# Editing an antibody Fv against a T9SS sorting domain

A tyrosine, set on a strand between a valine and a pair of glutamates, marks the site studied here. It belongs to a T9SS type A sorting domain-containing protein from Aquiflexum lacus, and the binder is an antibody Fv. Structures and outcomes alike are computed rather than measured, so every verdict on binding is a prediction.

Target, possibly a single domain of the protein: REITMYRELPPGEILIYPNPGREESNILVQLSGPGKVEIRIFDATGRLVYEEKEKQEGSFVRNLDLRGLSAGMYQVIVNSGNEVMTGRLVKEE

Starting Fv: VH: EVQLVESGGGLVQPGGSLRLSCATSGYIFILYRMHWMRQAPGKGLEWVAGIDVFDDSTSYADSVKGRFTISVDKSKNTLYLQMNSLRAEDTAVYYCARQRHSVGSGRGKKIDVWGQGTLVTVSS VL: DIQMTQSPSSLSASVGDRVTITCRASQDISKDLNWYQQKPGKAPKLLIYYTSNLQSGVPSRFSGSGSGTDYTLTISSLQPEDFATYYCQQAYSYPITFGAGTKVEIK

Backbone model:
Amino acid sequence: REITMYRELPPGEILIYPNPGREESNILVQLSGPGKVEIRIFDATGRLVYEEKEKQEGSFVRNLDLRGLSAGMYQVIVNSGNEVMTGRLVKEE
Amino acid sequence: EVQLVESGGGLVQPGGSLRLSCATSGYIFILYRMHWMRQAPGKGLEWVAGIDVFDDSTSYADSVKGRFTISVDKSKNTLYLQMNSLRAEDTAVYYCARQRHSVGSGRGKKIDVWGQGTLVTVSS
Amino acid sequence: DIQMTQSPSSLSASVGDRVTITCRASQDISKDLNWYQQKPGKAPKLLIYYTSNLQSGVPSRFSGSGSGTDYTLTISSLQPEDFATYYCQQAYSYPITFGAGTKVEIK
Repeated sequence: REITMYRELPPGEILIYPNPGREESNILVQLSGPGKVEIRIFDATGRLVYEEKEKQEGSFVRNLDLRGLSAGMYQVIVNSGNEVMTGRLVKEE
Repeated sequence: EVQLVESGGGLVQPGGSLRLSCATSGYIFILYRMHWMRQAPGKGLEWVAGIDVFDDSTSYADSVKGRFTISVDKSKNTLYLQMNSLRAEDTAVYYCARQRHSVGSGRGKKIDVWGQGTLVTVSS
Repeated sequence: DIQMTQSPSSLSASVGDRVTITCRASQDISKDLNWYQQKPGKAPKLLIYYTSNLQSGVPSRFSGSGSGTDYTLTISSLQPEDFATYYCQQAYSYPITFGAGTKVEIK
């Protein structure tokens, strides 16, 4: 089940699911320690389509509404200062 | 279908306590942030408290800090608001509400689902 | 805290009128501004998020615009079901804050 997958994610990793996503997807982030976290998502041309900056203590999840995105491939970058985590989100139509 | 159903409102004297509940269904509760909002009779909307259901991190309006506690029971998919030391100015309809994060041209934080509300009246 | 100043507090209009409601934030909120509709005895309903994006199921006669501190909700041709109270809300930072509301009444 999805919540069990959250509990098993190693520190310093992210999980993106469902992937491909249609109307929504989730980014699970397992931080190695507390910090200020920046999440950025870029489209295939390098254009920024999402950005947030927030203090986080450890693992967290972000539910994303994808209905504003065109179908295609997106690069997810999570920077916590101590670590940079990356993943690929595929938006399906 | 996403549903949020508040309960637990009622009449209480100043200094008293109430616990509000928000039963959720139709979505995976742990993946979202949730809020309590309130609206005094004939007045506008006011944010009360928020919680990230995944990690239990909380935030509060200054007017309720130290008196109200937002919490969740993940096994019951239920959001709570414990209200202590109630005052007349806490009289309001209380709503629970779900937050999402949008991406793309419509990026942003939105409160996309609200419950029907439950009335709390604080009166001598 | 970010204060949201909404105007007018009320207005009267006829079916078919173009209606404009404004909202000013006490600081730049980077377009992180939502609009809600509320009818008496009902919960608020999200209309527009991130300044200009229509929530699913919202008629296209609703539109939003703005940037920085100044934001506008427009109803291009008012319908009988649009008589309600409208609220703006900034989502830029905690505490989340709302405008005081604009009541749209039938003339």

Numbering is sequential along each chain. Each variant is compared with the parent sequence, the best design up to that point.

## 1. Heavy-chain R107->Y

Heavy-chain R107, in CDR-H3, hydrogen-bonds to the backbone of target L48. Swapped into the parent sequence, R107->Y boosts predicted binding and is carried forward. The tyrosine lies against target V49, Y50 and E51, and covering this strand is probably worth more than the lost bond.

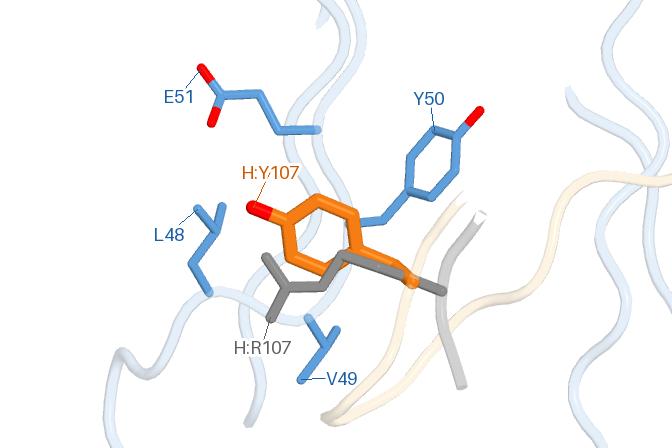
Heavy-chain R107->Y beside target L48 to E51, with the old side chain gray, the new one orange and target residues blue. These views use one predicted model apiece and draw its polar contacts as dashes; the text counts only contacts that most of the models share.

## 2. Heavy-chain Y107->W

Heavy-chain Y107 now rests on target V49, Y50 and E51. If it becomes tryptophan, the complex is expected to form about as readily, so tyrosine stays. The larger ring also reaches target L48 and bonds to the E51 backbone, without evident benefit.

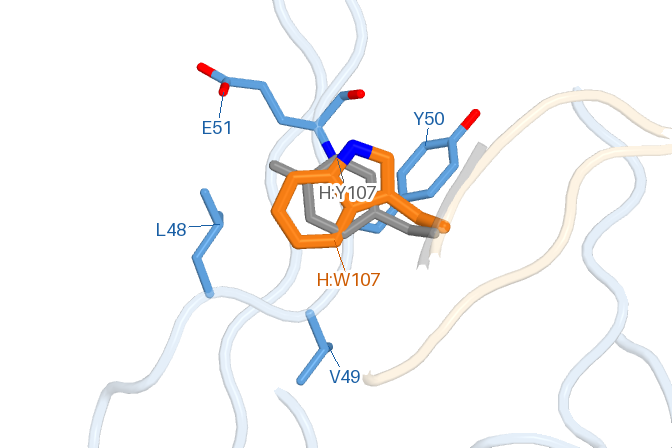
Heavy-chain Y107->W with target L48, V49, Y50 and E51.

## 3. Heavy-chain Y107->F

This edit removes the hydroxyl from the same ring over target V49 to E51. It keeps predicted affinity near baseline, and the parent sequence stands. Phenylalanine covers those residues and target L48, suggesting that the aromatic surface matters more than any polar group on it.

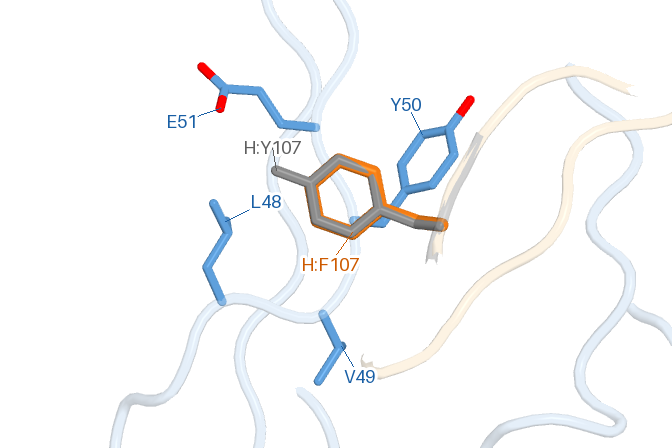
Heavy-chain Y107->F with target L48, V49, Y50 and E51.

## 4. Heavy-chain G104->N

Heavy-chain G104, in CDR-H3, forms a backbone-to-backbone hydrogen bond with target V49. Replacing it with asparagine severely impairs predicted binding, and glycine is retained. No reliable pose emerges, leaving the cause uncertain. This close approach may leave no room for a side chain, or require a backbone shape that favors glycine.

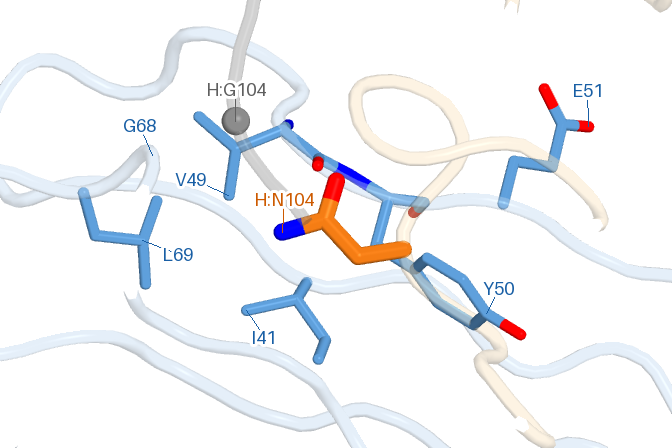
Heavy-chain G104->N laid onto the earlier design's pose, near target V49, Y50, E51 and L69.

## 5. Heavy-chain V103->F

Neighboring heavy-chain V103 nestles among target V49, Y50, L64 and L69 while pairing its backbone with that of target D65. With phenylalanine here, the complex is predicted to form far less readily, and the edit is dropped. The variant cannot be placed with confidence, though a ring may simply be too large for this hydrophobic pocket.

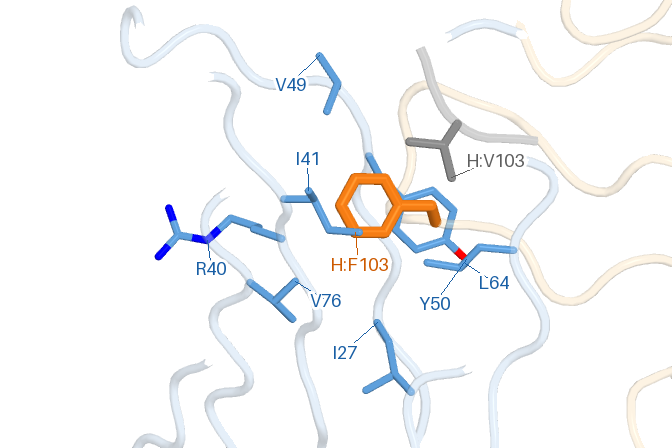
Heavy-chain V103->F laid onto the earlier design's pose, near target I41, V49, Y50 and L64.

## 6. Heavy-chain V103->I

Isoleucine adds just one carbon to the valine in that pocket beside target Y50 and L64. Against the parent sequence, it lowers predicted affinity, so valine remains. Isoleucine keeps the backbone bond and additionally touches target I41 and L66. In a pocket already filled, these extra contacts may reflect crowding.

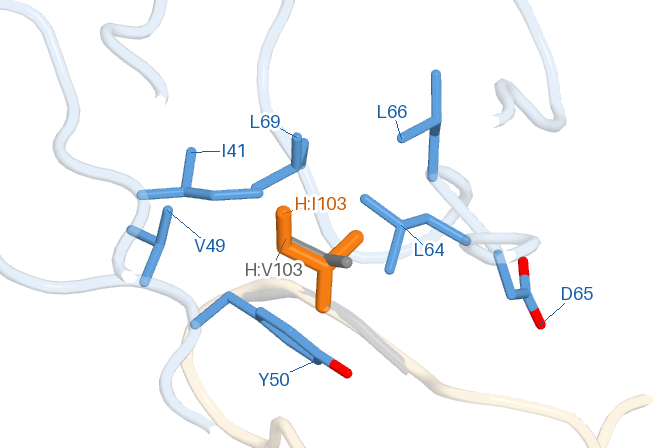
Heavy-chain V103->I among target I41, V49, Y50, L64, L66 and L69.

## 7. Heavy-chain I30->F/R100->F

Heavy-chain I30, in CDR-H1, touches target I3. Heavy-chain R100, in CDR-H3, forms salt bridges with target E24 and D65 and a hydrogen bond with N63, despite the like charge of target R67 nearby. Together, the edits sharply impair predicted binding and are discarded.

Heavy-chain F30 still meets target I3, while F100 lies against target E24 and N63 to D65 without the polar bonds. Covering two carboxylates with an uncharged ring is a plausible cost, although neither edit is tested alone.

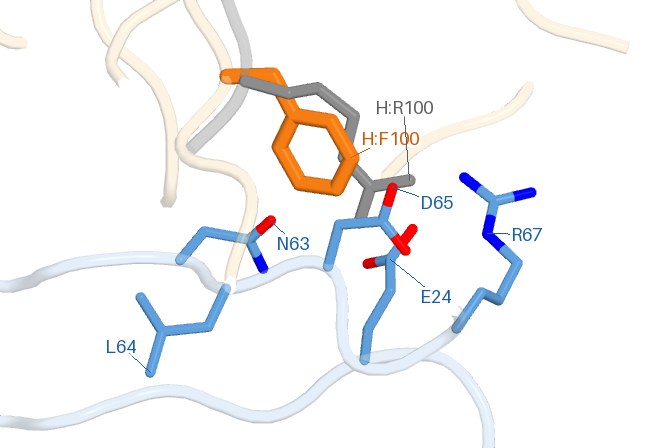
Heavy-chain R100->F with target E24, N63, L64, D65 and R67.

## 8. Heavy-chain L31->M

Heavy-chain L31, in CDR-H1, sits against target N26 and V61. If it becomes methionine, the complex is expected to form less readily, so leucine is kept. Methionine extends to target Y6 and L28 as well. The contacts do not explain the decline, though ordering a more flexible side chain may carry a cost.

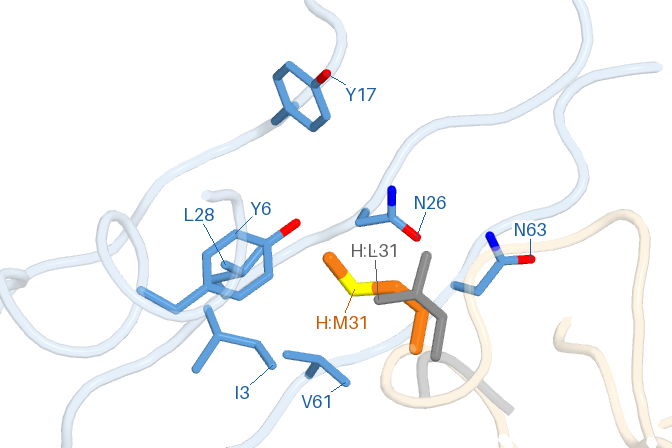
Heavy-chain L31->M near target Y6, N26, L28 and V61.

## 9. Heavy-chain I28->T/D55->Y

Heavy-chain I28, in CDR-H1, only grazes target I3, and heavy-chain D55, in CDR-H2, only brushes target Q56 and S59. The pair of edits greatly raises predicted affinity, and both enter the parent sequence.

Heavy-chain T28 makes no lasting contact, whereas Y55 lies along target S59, F60 and V61 and hydrogen-bonds to the V29 backbone. Heavy-chain D52 and H101 gain bonds to the backbone of target V61 and N63, respectively, while heavy-chain R33 loses both its salt bridge with target E54 and its proximity to positively charged R62. The new ring offers a likely explanation, but the two edits' contributions are not separated.

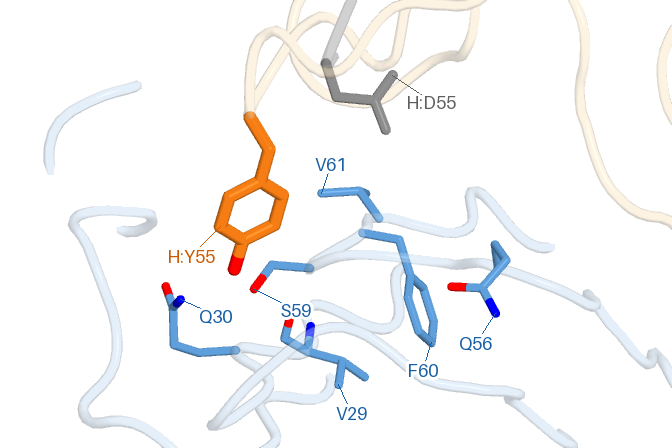
Heavy-chain D55->Y with target V29, S59, F60 and V61.

## 10. Heavy-chain S102->I/S105->G

Both CDR-H3 serines make only glancing contact, S102 with target Y50 and D65, and S105 with target G68. Introduced together, the edits impair predicted binding and are set aside. Heavy-chain I102 presses against target D65, and G105 has no stable partner. A hydrophobic group beside a carboxylate or a more flexible loop could be responsible.

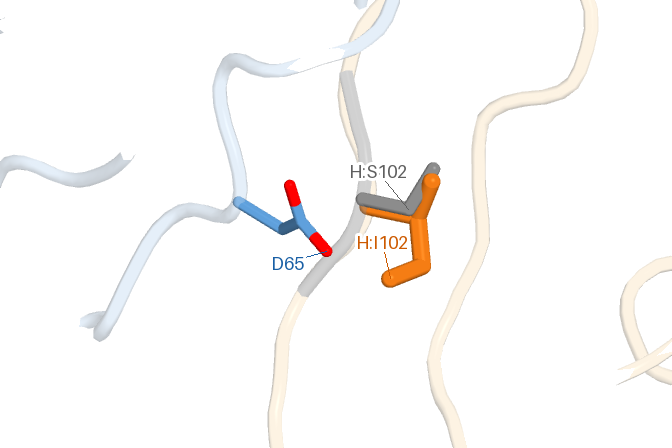
Heavy-chain S102->I beside target D65.

## 11. Heavy-chain Y55->V/S102->F

Heavy-chain Y55 bonds to the target V29 backbone and covers S59 to V61, while heavy-chain S102 skims target Y50 and D65. With both edits, the complex is predicted to form less readily, and neither is kept.

Valine reaches only target F60, and phenylalanine adds no firm contact. The bonds from heavy-chain D52 and H101 to the target V61 and N63 backbone also disappear. Losing the tyrosine may be the main cost, but the phenylalanine could contribute.

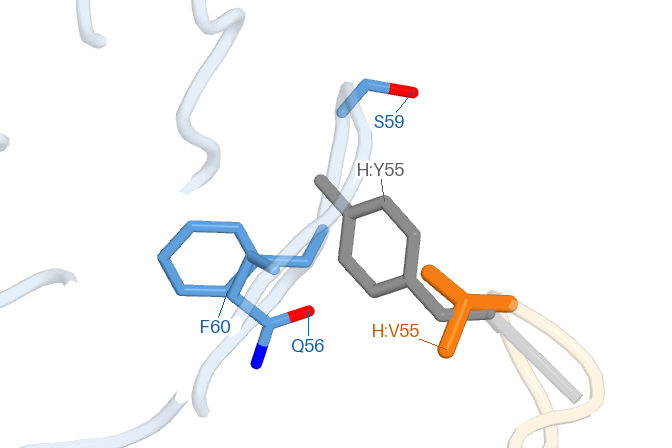
Heavy-chain Y55->V near target Q56, S59 and F60, with the old binder laid onto the new pose.

## 12. Heavy-chain V103->F

This edit recurs in the updated parent sequence, where heavy-chain V103 contacts target Y50, L64, L66 and L69 and the D65 backbone. It again lowers predicted affinity steeply, and valine stays.

This time a pose is available. The ring adds contacts with target I41 and G68, but two backbone bonds vanish: its own with target D65, and that of heavy-chain G104 with target V49. The bulk appears to lever the loop out of place.

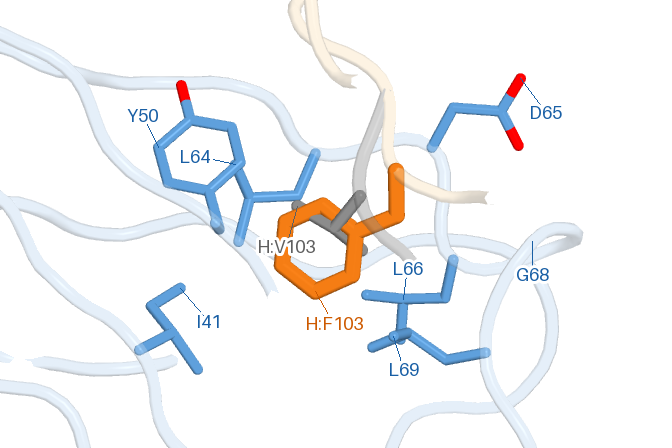
Heavy-chain V103->F among target I41, Y50, L64, D65, L66 and L69.

## 13. Light-chain D32->Y

Light-chain D32, in CDR-L1, has no persistent contact with the target. Swapping in tyrosine boosts predicted binding, and the variant becomes the parent sequence. The longer side chain hydrogen-bonds to the backbone of target E51. Removing a negative charge near this acidic strand may also help.

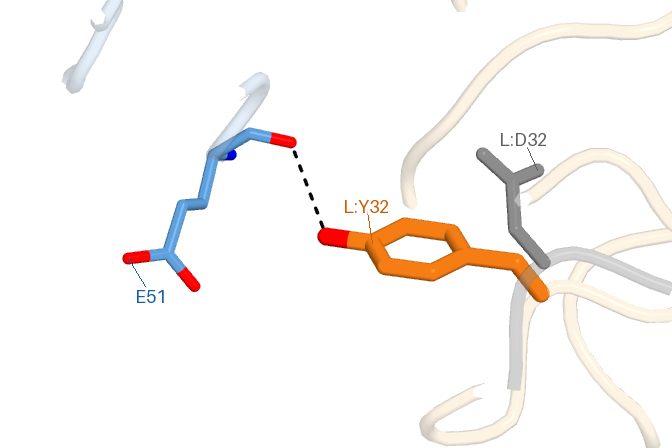
Light-chain D32->Y beside target E51.

## 14. Heavy-chain Y55->H

Here heavy-chain Y55, which spans target S59 to V61 and bonds to the V29 backbone, is edited alone. With histidine, the complex is expected to form less readily, so tyrosine remains. Histidine touches target S59 and F60 and bonds to target Y6, but loses V29 and V61. Tyrosine's greater reach probably suits this surface better.

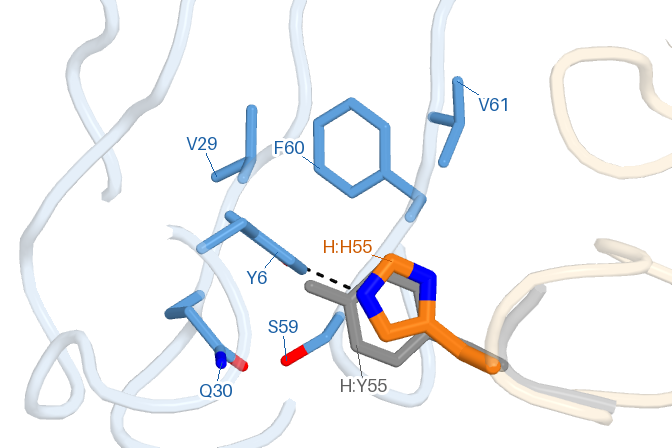
Heavy-chain Y55->H with target Y6, V29, S59, F60 and V61.

## 15. Heavy-chain S105->N

Heavy-chain S105 makes only slight contact with target G68. Asparagine leaves predicted affinity about at baseline and is not adopted. It forms a hydrogen bond with target R47, which may do little more than replace bonds to water.

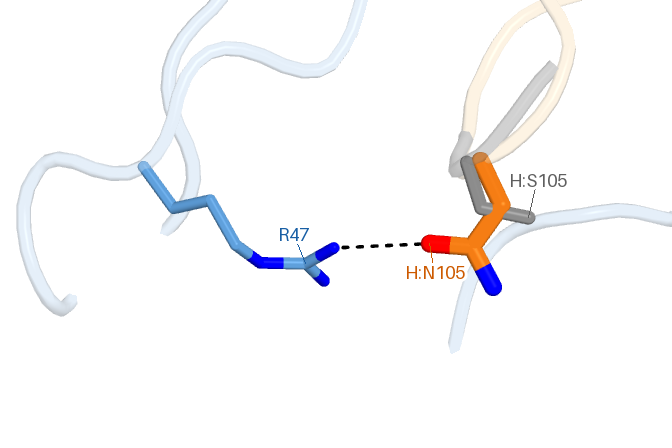
Heavy-chain S105->N beside target R47.

## What the target asks of a binder

The best design is variant 13, carrying heavy-chain I28->T/D55->Y/R107->Y and light-chain D32->Y. Its modelled interface is confident, and its predicted binding is far stronger than that of the starting Fv.

Final Fv: VH: EVQLVESGGGLVQPGGSLRLSCATSGYTFILYRMHWMRQAPGKGLEWVAGIDVFYDSTSYADSVKGRFTISVDKSKNTLYLQMNSLRAEDTAVYYCARQRHSVGSGYGKKIDVWGQGTLVTVSS VL: DIQMTQSPSSLSASVGDRVTITCRASQDISKYLNWYQQKPGKAPKLLIYYTSNLQSGVPSRFSGSGSGTDYTLTISSLQPEDFATYYCQQAYSYPITFGAGTKVEIK

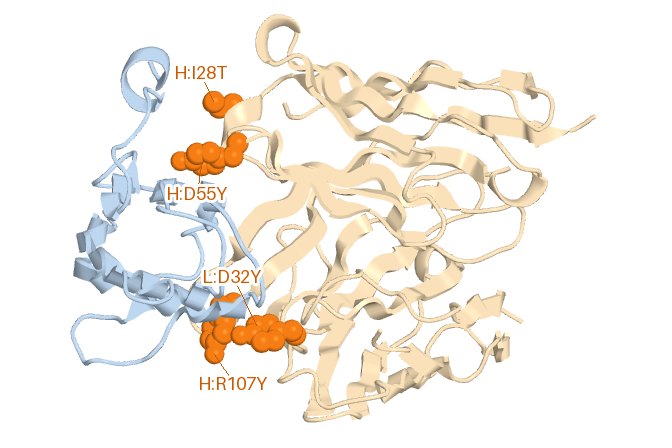
The final complex, with the target pale blue, the binder pale orange and side chains that differ from the start as orange spheres.

The predictions favor a closely fitted CDR-H3. Valine at heavy-chain 103 and glycine at 104 hold backbone bonds to target D65 and V49, and an aromatic ring at 107 covers target V49 to E51, with all three rings tried performing similarly. Heavy-chain R100 supplies positive charge to target E24 and D65, although its role is not isolated. Outside that loop, they favor leucine at heavy-chain 31 and tyrosines able to reach the target backbone, from heavy-chain 55 to V29 and from light-chain 32 to E51.

They weigh against added bulk at heavy-chain 103 or 104, shorter side chains at 55 and, less certainly, hydrophobic replacements at 100 and 102. Additional contacts alone are a poor guide, especially when they come at the expense of backbone hydrogen bonds.